Designing a minibinder against a Uma2 family endonuclease

The target was a bacterial Uma2 family endonuclease, and the sequence shown may be only one domain of it. The binder was a minibinder of 64 residues. Every complex discussed here was modelled by computer, and each candidate was judged on that model, not on a laboratory measurement.

Target sequence: MPLGVSEEEFLKIAAQAEEIGLRIEIAGDLPVFEFMPSYLHNDDAIRIFETIRPGPRAIAEGCGCHRAFDVIVRFGDGSFRRPDISIFCDRPPRTREAIRLVPTAVIEILSPSSITKDTQLSPSFYLSQGVKDVFVYDSDVQTVNHVRKDARKIFRAPIALETESGCLVAFPSPEPD

The site had three parts. One was a target helix running from about Glu9 to Ile20, with a mix of charged, polar and greasy side chains. Beside it lay an edge of strand, Leu30 to Phe35, mostly hydrophobic. The third was a patch around Pro112, Ser113 and the helix that begins near Ile115.

Starting binder sequence: MEVIIMRIPAKELDEEVEEKIEKIIRIFADAKGKDPDDIVSVNREIIELEDGGLYIDIRFELKD

Predicted complex (target, then binder):
Amino acid sequence: MPLGVSEEEFLKIAAQAEEIGLRIEIAGDLPVFEFMPSYLHNDDAIRIFETIRPGPRAIAEGCGCHRAFDVIVRFGDGSFRRPDISIFCDRPPRTREAIRLVPTAVIEILSPSSITKDTQLSPSFYLSQGVKDVFVYDSDVQTVNHVRKDARKIFRAPIALETESGCLVAFPSPEPD
Amino acid sequence: MEVIIMRIPAKELDEEVEEKIEKIIRIFADAKGKDPDDIVSVNREIIELEDGGLYIDIRFELKD
């Protein structure tokens, strides 16, 4: 049976969970909690986030490659997801509500509490909802799994990659080279 | 009665995890406009997923 959680209920739950060190998503009908990110995780996320910009093809095609950090996205199936980094072709509205735009790309940074979700479950979900690129970064082994509808490739960081919409993203090593 | 199932990351069921479980249940109940007395039948189950990760599934019921 579907879990009947409204957006207002979800946002309240999410805010209160953060007070006790947890993040929440609703995956299908299952509320799933994760630990709040560590400094290591956030440092990796910020370093990746700062590199995101439109490349020449994104500019030519009208994608602004607007980056968003740790936002709640509500998808058409009613699920609430919270990718570490989202990239939007159109600028999302400045709101306290969940974002209803479909990101062109999402980036997940692995943590011990999210490994199965991020490696096995989330990429297929995001692609099914219209996200074009899913990146899963594992800082422990310095790899990026780049998942698209018809392609899945693993790269070793540091690496610079381009999304389907032409957005540029770089994945540095945790230690500067 | 509404049955709620949720999943949390945990490698073992210690006192700190038990406190988080209790708080999470109360958070859900409060968001649905329920009092603590409306929470019944709380159960916990440690599960292992395909990647070897350990989680706790929490099942509880809320009165109408």

In the starting model, the binder's first strand lay along the target strand: Met6, Ile8 and Pro9 packed there, and Arg7 paired with Pro31 and Phe33 backbone to backbone. The binder's first helix covered the target helix. Ile24, Ile27 and Phe28 supplied greasy contacts, while Asp30 and Lys32 formed salt bridges with the target's Lys12 and Glu9. Further along the binder, Leu49 and Asp51 touched the target's Thr116. This was the first parent.

1. The first candidate carried two helix substitutions, I27Q and K32Y. Against the target, the pair was predicted to make for a far worse binder, so the parent stayed. In the parent, Ile27 packed on the target's Ile13 and Gln16, and Lys32 bonded to the backbone of Gly4 and paired with Glu9. The candidate's complex could not be modelled with confidence, so its new contacts are unknown. One plausible reason is that glutamine is more polar than isoleucine and tyrosine cannot replace lysine's charge, but the two effects cannot be separated.

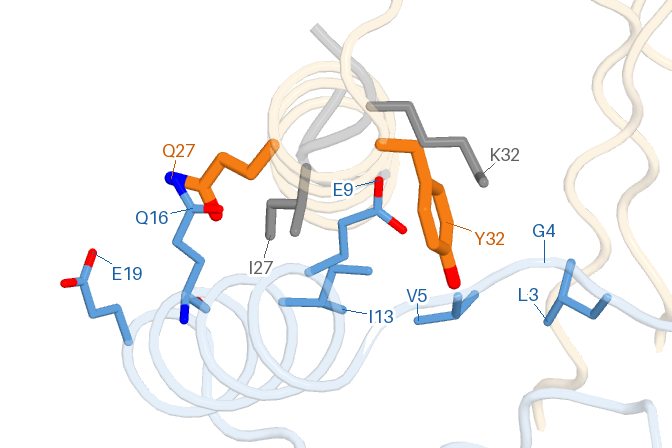
I27Q and K32Y laid onto the earlier design's pose, with the old side chains gray, the new ones orange and target residues including Glu9, Ile13 and Gln16 blue. These views use one predicted model apiece and draw its polar contacts as dashes; the text counts only contacts that most of the models share.

2. The next candidate carried I27V alone, in the middle of the binder's helix. The substitution was likely a setback, according to the model, and the parent was kept. Val27 still packed on the target's Ile13 and Gln16, but contacts made by Pro9, Lys20 and Lys32 elsewhere were lost. Valine is smaller than isoleucine, which may have left the helix less well seated.

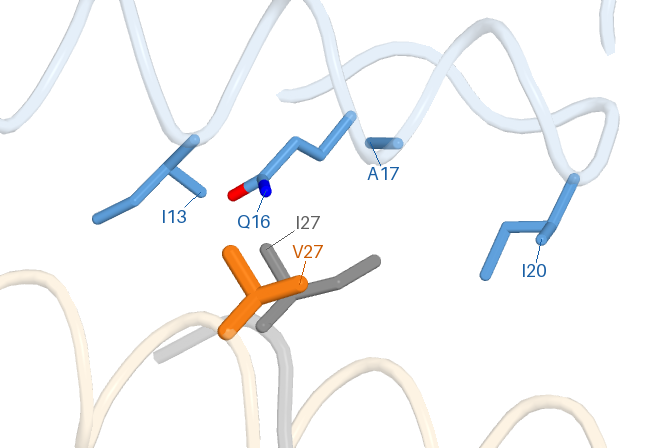
I27V in close-up, with Ile13, Gln16, Ala17 and Ile20 of the target.

3. This candidate combined M6F, on the first strand, with D51L, in a loop. Should the binder carry both, its predicted affinity for the target would hold about steady; neither was adopted. Phe6 packed on Pro31 and Phe33 just as Met6 had. Asp51 had bonded to Thr116, whereas Leu51 found no lasting partner. One hydrophobic side chain seems to have served as well as another at position 6, though the paired change at 51 clouds that reading.

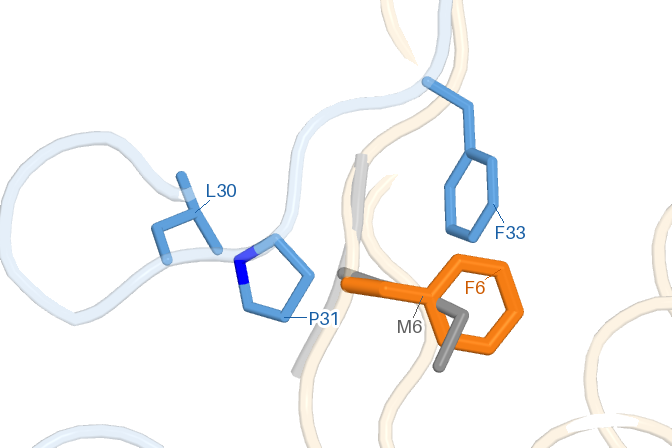
M6F in close-up, with Leu30, Pro31 and Phe33 of the target.

4. Three substitutions came together here: I24V and I27D on the helix, and E50V in a loop. Against the target, they were predicted to make for a far worse binder, and the parent remained. Ile24 had packed on the target's Leu22 and Phe33, and Ile27 on Ile13 and Gln16; Glu50 had no steady contact to lose. The new complex had no trustworthy model. A negative charge at position 27, where a greasy side chain had sat, is a likely contributor, but the trial does not isolate it.

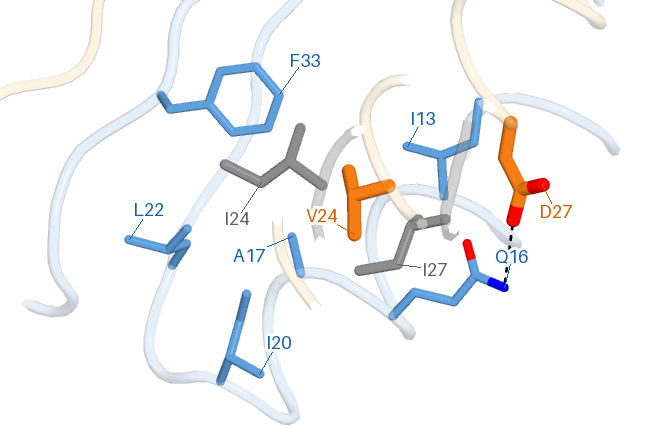
I24V and I27D in close-up, with target residues including Ile13, Gln16, Leu22 and Phe33.

5. The helix was altered again, with I27L and D30Q. The pair was likely a large setback, as modelled, and was not carried forward. Asp30 had formed a salt bridge with the target's Lys12, which an uncharged glutamine cannot do. Leucine is as greasy as isoleucine but differently branched, so shape may have mattered too. With no reliable pose for the candidate, the contacts cannot settle which change did the harm.

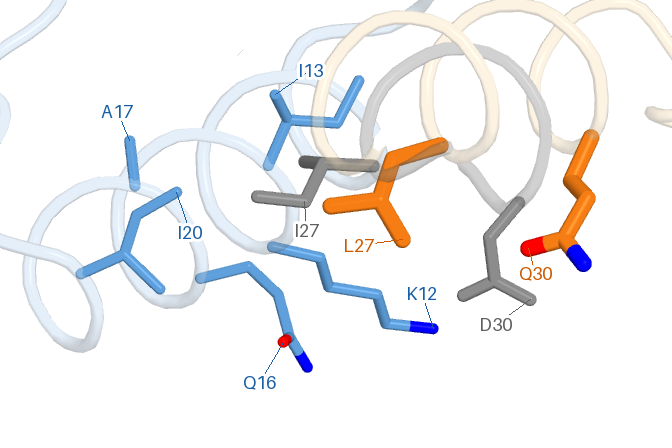
I27L and D30Q in close-up, with target residues including Lys12, Ile13 and Gln16.

6. This candidate paired R7I, on the first strand, with K20V, on the helix. Should the binder carry both, its affinity for the target was predicted to fall, so the parent stood. Ile7 kept the backbone pairing with Pro31 and Phe33 but lost the packing on Leu30. Lys20 had bonded to the backbone of the target's Ile20; Val20 only grazed Ile20 and Leu22. Valine's side chain cannot hydrogen bond, which may account for part of the loss.

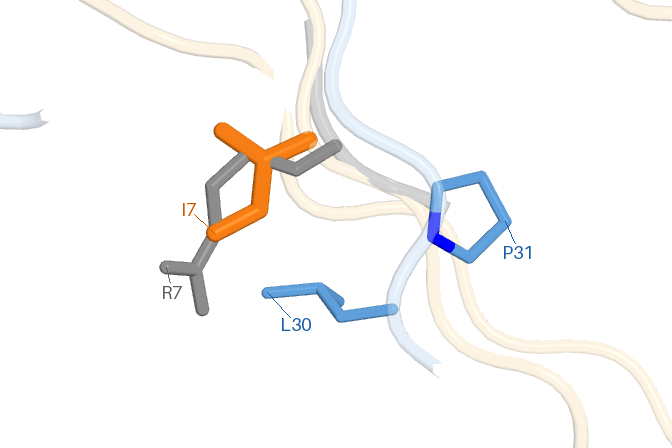
R7I in close-up, with Leu30 and Pro31 of the target.

7. Next came M6L on the strand and D30M on the helix. Against the target, the two were predicted to make for a worse binder, and the parent was retained. Leu6 still packed on Pro31 and Phe33, so position 6 offers no obvious explanation. Met30 had no steady contact where Asp30 had held Lys12. Losing that charge pairing is the likelier reason, though the substitutions were not tested apart.

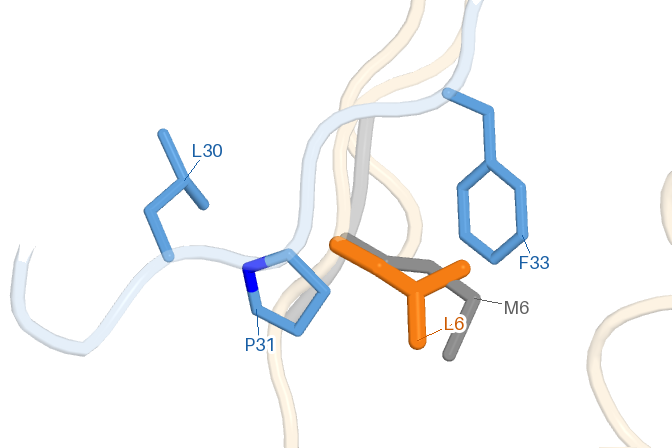
M6L in close-up, with Leu30, Pro31 and Phe33 of the target.

8. This candidate combined R7I on the first strand, K32T on the helix and L49Y on the second strand. The trio was likely a setback, by prediction, and the parent did not change. Ile7 lost its steady contacts, including the backbone pairing. Thr32, without lysine's charge, made only light contact with Glu9 and Ile13. Tyr49 still packed on Thr116, as Leu49 had. The lost charge at position 32 may have contributed, but the blame cannot be divided.

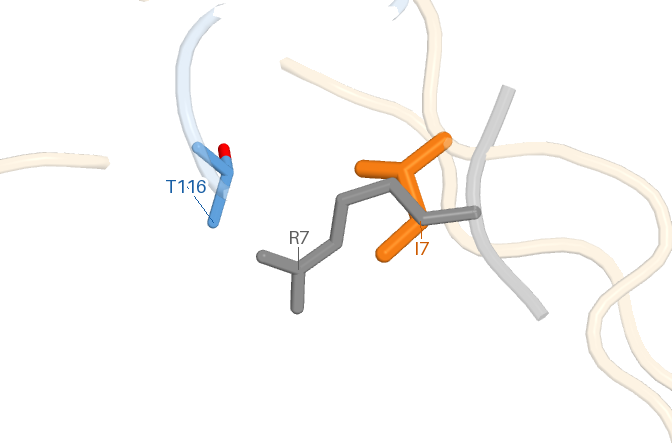
R7I in close-up, with the old binder laid onto the new pose and the target's Thr116 drawn.

9. Two substitutions were made here, I8L on the first strand and K23Q on the helix. Should the binder carry both, its affinity for the target was predicted to rise, and this candidate became the parent. Leu8 packed on Leu22 as well as Phe33, where Ile8 had reached only Phe33. Gln23 stayed against Ile20, as Lys23 had. The wider greasy contact at position 8 may have helped, although K23Q came along with it.

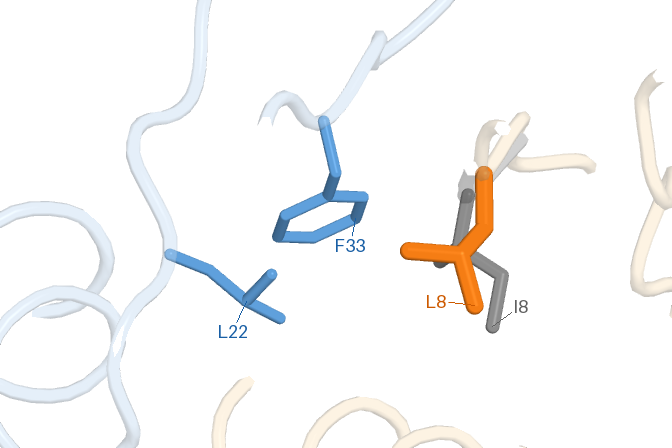
I8L in close-up, with Leu22 and Phe33 of the target.

10. On that new parent, Y55F was tried alone, on the third strand. Against the target, it was predicted to make for a more or less unchanged binder, and Tyr55 was kept. Tyr55 had packed on Thr116, and Phe55 had no steady contact. The missing hydroxyl apparently cost little, which suggests that this contact carried little weight.

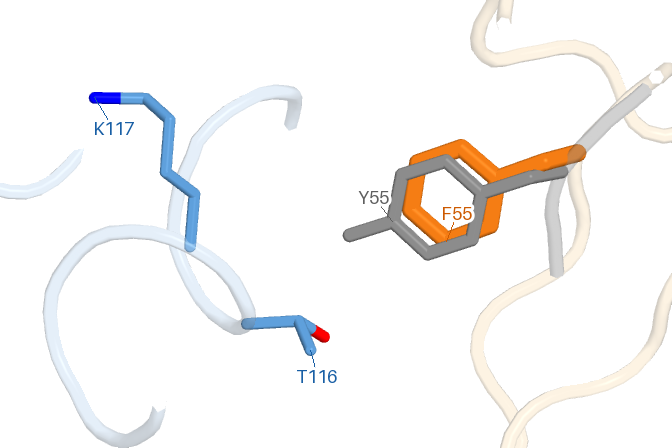
Y55F in close-up, with Thr116 and Lys117 of the target.

11. P9I followed, also alone, near the end of the first strand. The substitution was likely a large improvement, in the model's judgment, and it gave the next parent. Pro9 had packed on Phe33, Glu34, Phe35 and Ser113. Ile9 packed on Val32, Ser113 and Lys117, and added backbone-to-backbone pairing with Phe33. Lys11, Glu16 and Val17 of the binder also gained contacts. Proline lacks the backbone N–H that strands use in pairing, so its removal probably let the binder's strand run further along the target's.

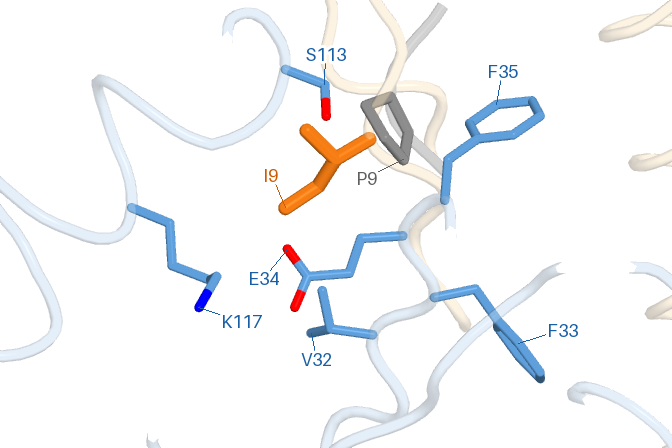
P9I in close-up, with target residues including Val32, Phe33, Ser113 and Lys117.

12. F28M was the sole substitution here, on the helix. Should the binder carry it, its predicted affinity for the target would hold about steady, and Phe28 stayed. Phe28 had packed on the target's Val5, Ile13 and Pro31; Met28 packed on Ile13, Pro31 and Phe33. Both side chains are large and hydrophobic, which may be why the swap mattered so little.

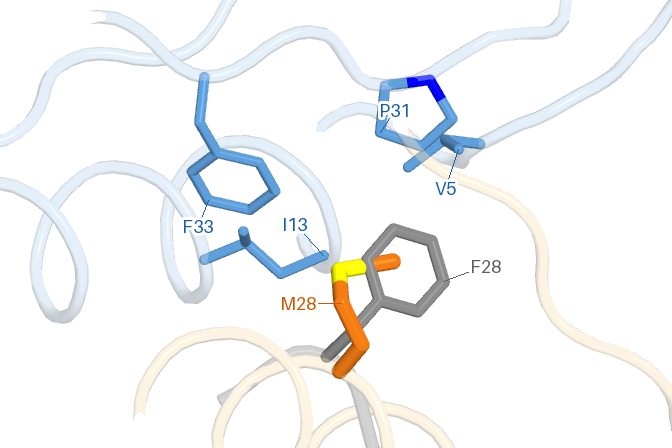
F28M in close-up, with Val5, Ile13, Pro31 and Phe33 of the target.

13. A31N was then tested by itself, further along the helix. Against the target, it was predicted to make for a binder about as good as the parent, so it was not adopted. Ala31 had packed on Ile13, while Asn31 touched Lys12 and Ile13 only lightly. Contacts by Lys20, Ile27 and Asp30 also dropped away. Those losses would suggest a weaker binder, and the contacts do not explain why the prediction held level.

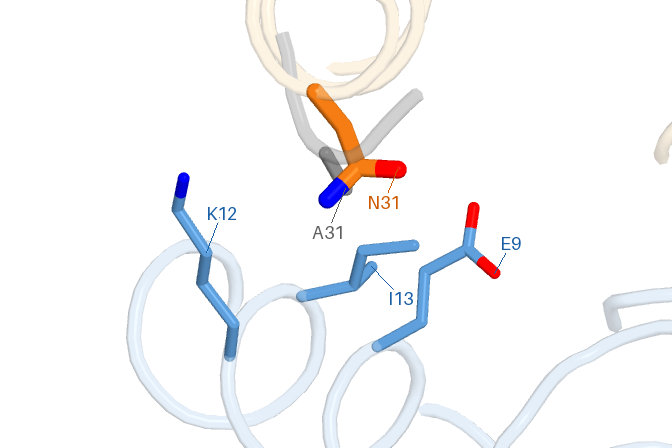
A31N in close-up, with Glu9, Lys12 and Ile13 of the target.

14. This candidate carried K11E and D51L, both in loops, together with A31N on the helix. The set was likely an improvement, as predicted, and all three were carried forward. Glu11 kept Lys11's packing on Pro112 and Ser113. Asn31 now packed on Lys12 and hydrogen bonded to Gln16. Leu51 gave up Asp51's bonds to Thr116 and packed on Ile115 and Gln120. Asp30's salt bridge with Lys12 was lost. Greasy contact from Leu51 may have helped, but the gain belongs to the set.

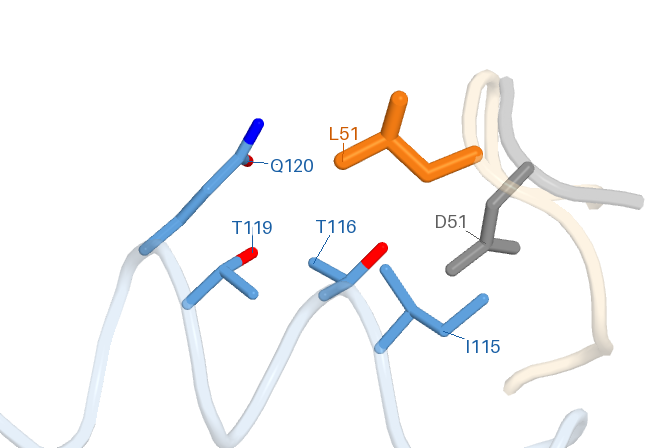
D51L in close-up, with Ile115, Thr116, Thr119 and Gln120 of the target.

15. Q23V was tried on this latest parent, on the helix. Should the binder carry it, its predicted affinity for the target would hold about steady, and Gln23 remained. Val23 packed on Ile20 just as Gln23 had, while small gains and losses appeared at neighboring helix positions. Keeping the same contact is probably why little changed.

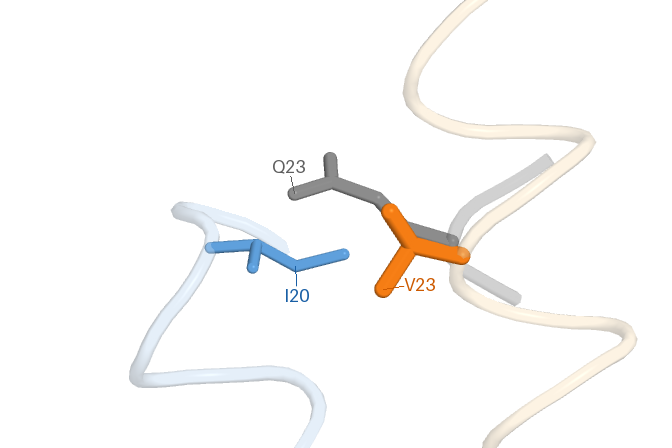
Q23V in close-up, with Ile20 of the target.

The candidate from trial 14 was therefore the overall best, predicted to be far better than the starting design. It carried I8L, P9I, K11E, K23Q, A31N and D51L.

Final binder sequence: MEVIIMRLIAEELDEEVEEKIEQIIRIFADNKGKDPDDIVSVNREIIELELGGLYIDIRFELKD

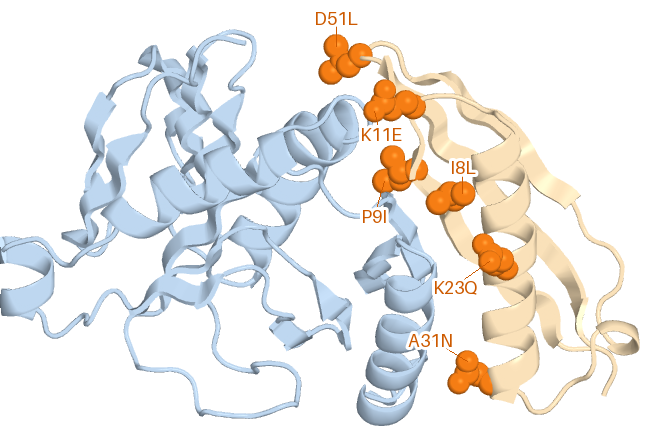
The whole final complex, with the target pale blue, the binder pale orange and the side chains that differ from the start as orange spheres.

What, then, does this target want from a binder? The predictions favor a first strand that pairs with the target's Pro31 to Phe33 and is lined with hydrophobic side chains. Position 9 gave the clearest lesson: isoleucine was favored well above proline. Position 8 did well with leucine, though only alongside K23Q. Position 6 kept its contacts with methionine, phenylalanine or leucine. Arginine is the safer choice at position 7, since both candidates with isoleucine there fared worse, each with other changes aboard.

On the helix, position 27 looked the least forgiving. Isoleucine was favored over valine in a clean test, and glutamine, aspartate and leucine all appeared in much poorer candidates, alongside other changes. Position 28 wants something large and greasy, and position 23 tolerated glutamine or valine against Ile20. Lysine at 20 and 32 is worth keeping, since candidates that replaced either one fared worse, again in company. Asp30 is less certain: replacing it accompanied losses, yet the best design did without its salt bridge. Asparagine at 31 and leucine at 51 each looked neutral in one earlier trial, leucine alongside M6F, and joined a gain only as part of a set. What to avoid, on these predictions, is proline in the pairing strand, and polar, charged or merely smaller side chains at position 27.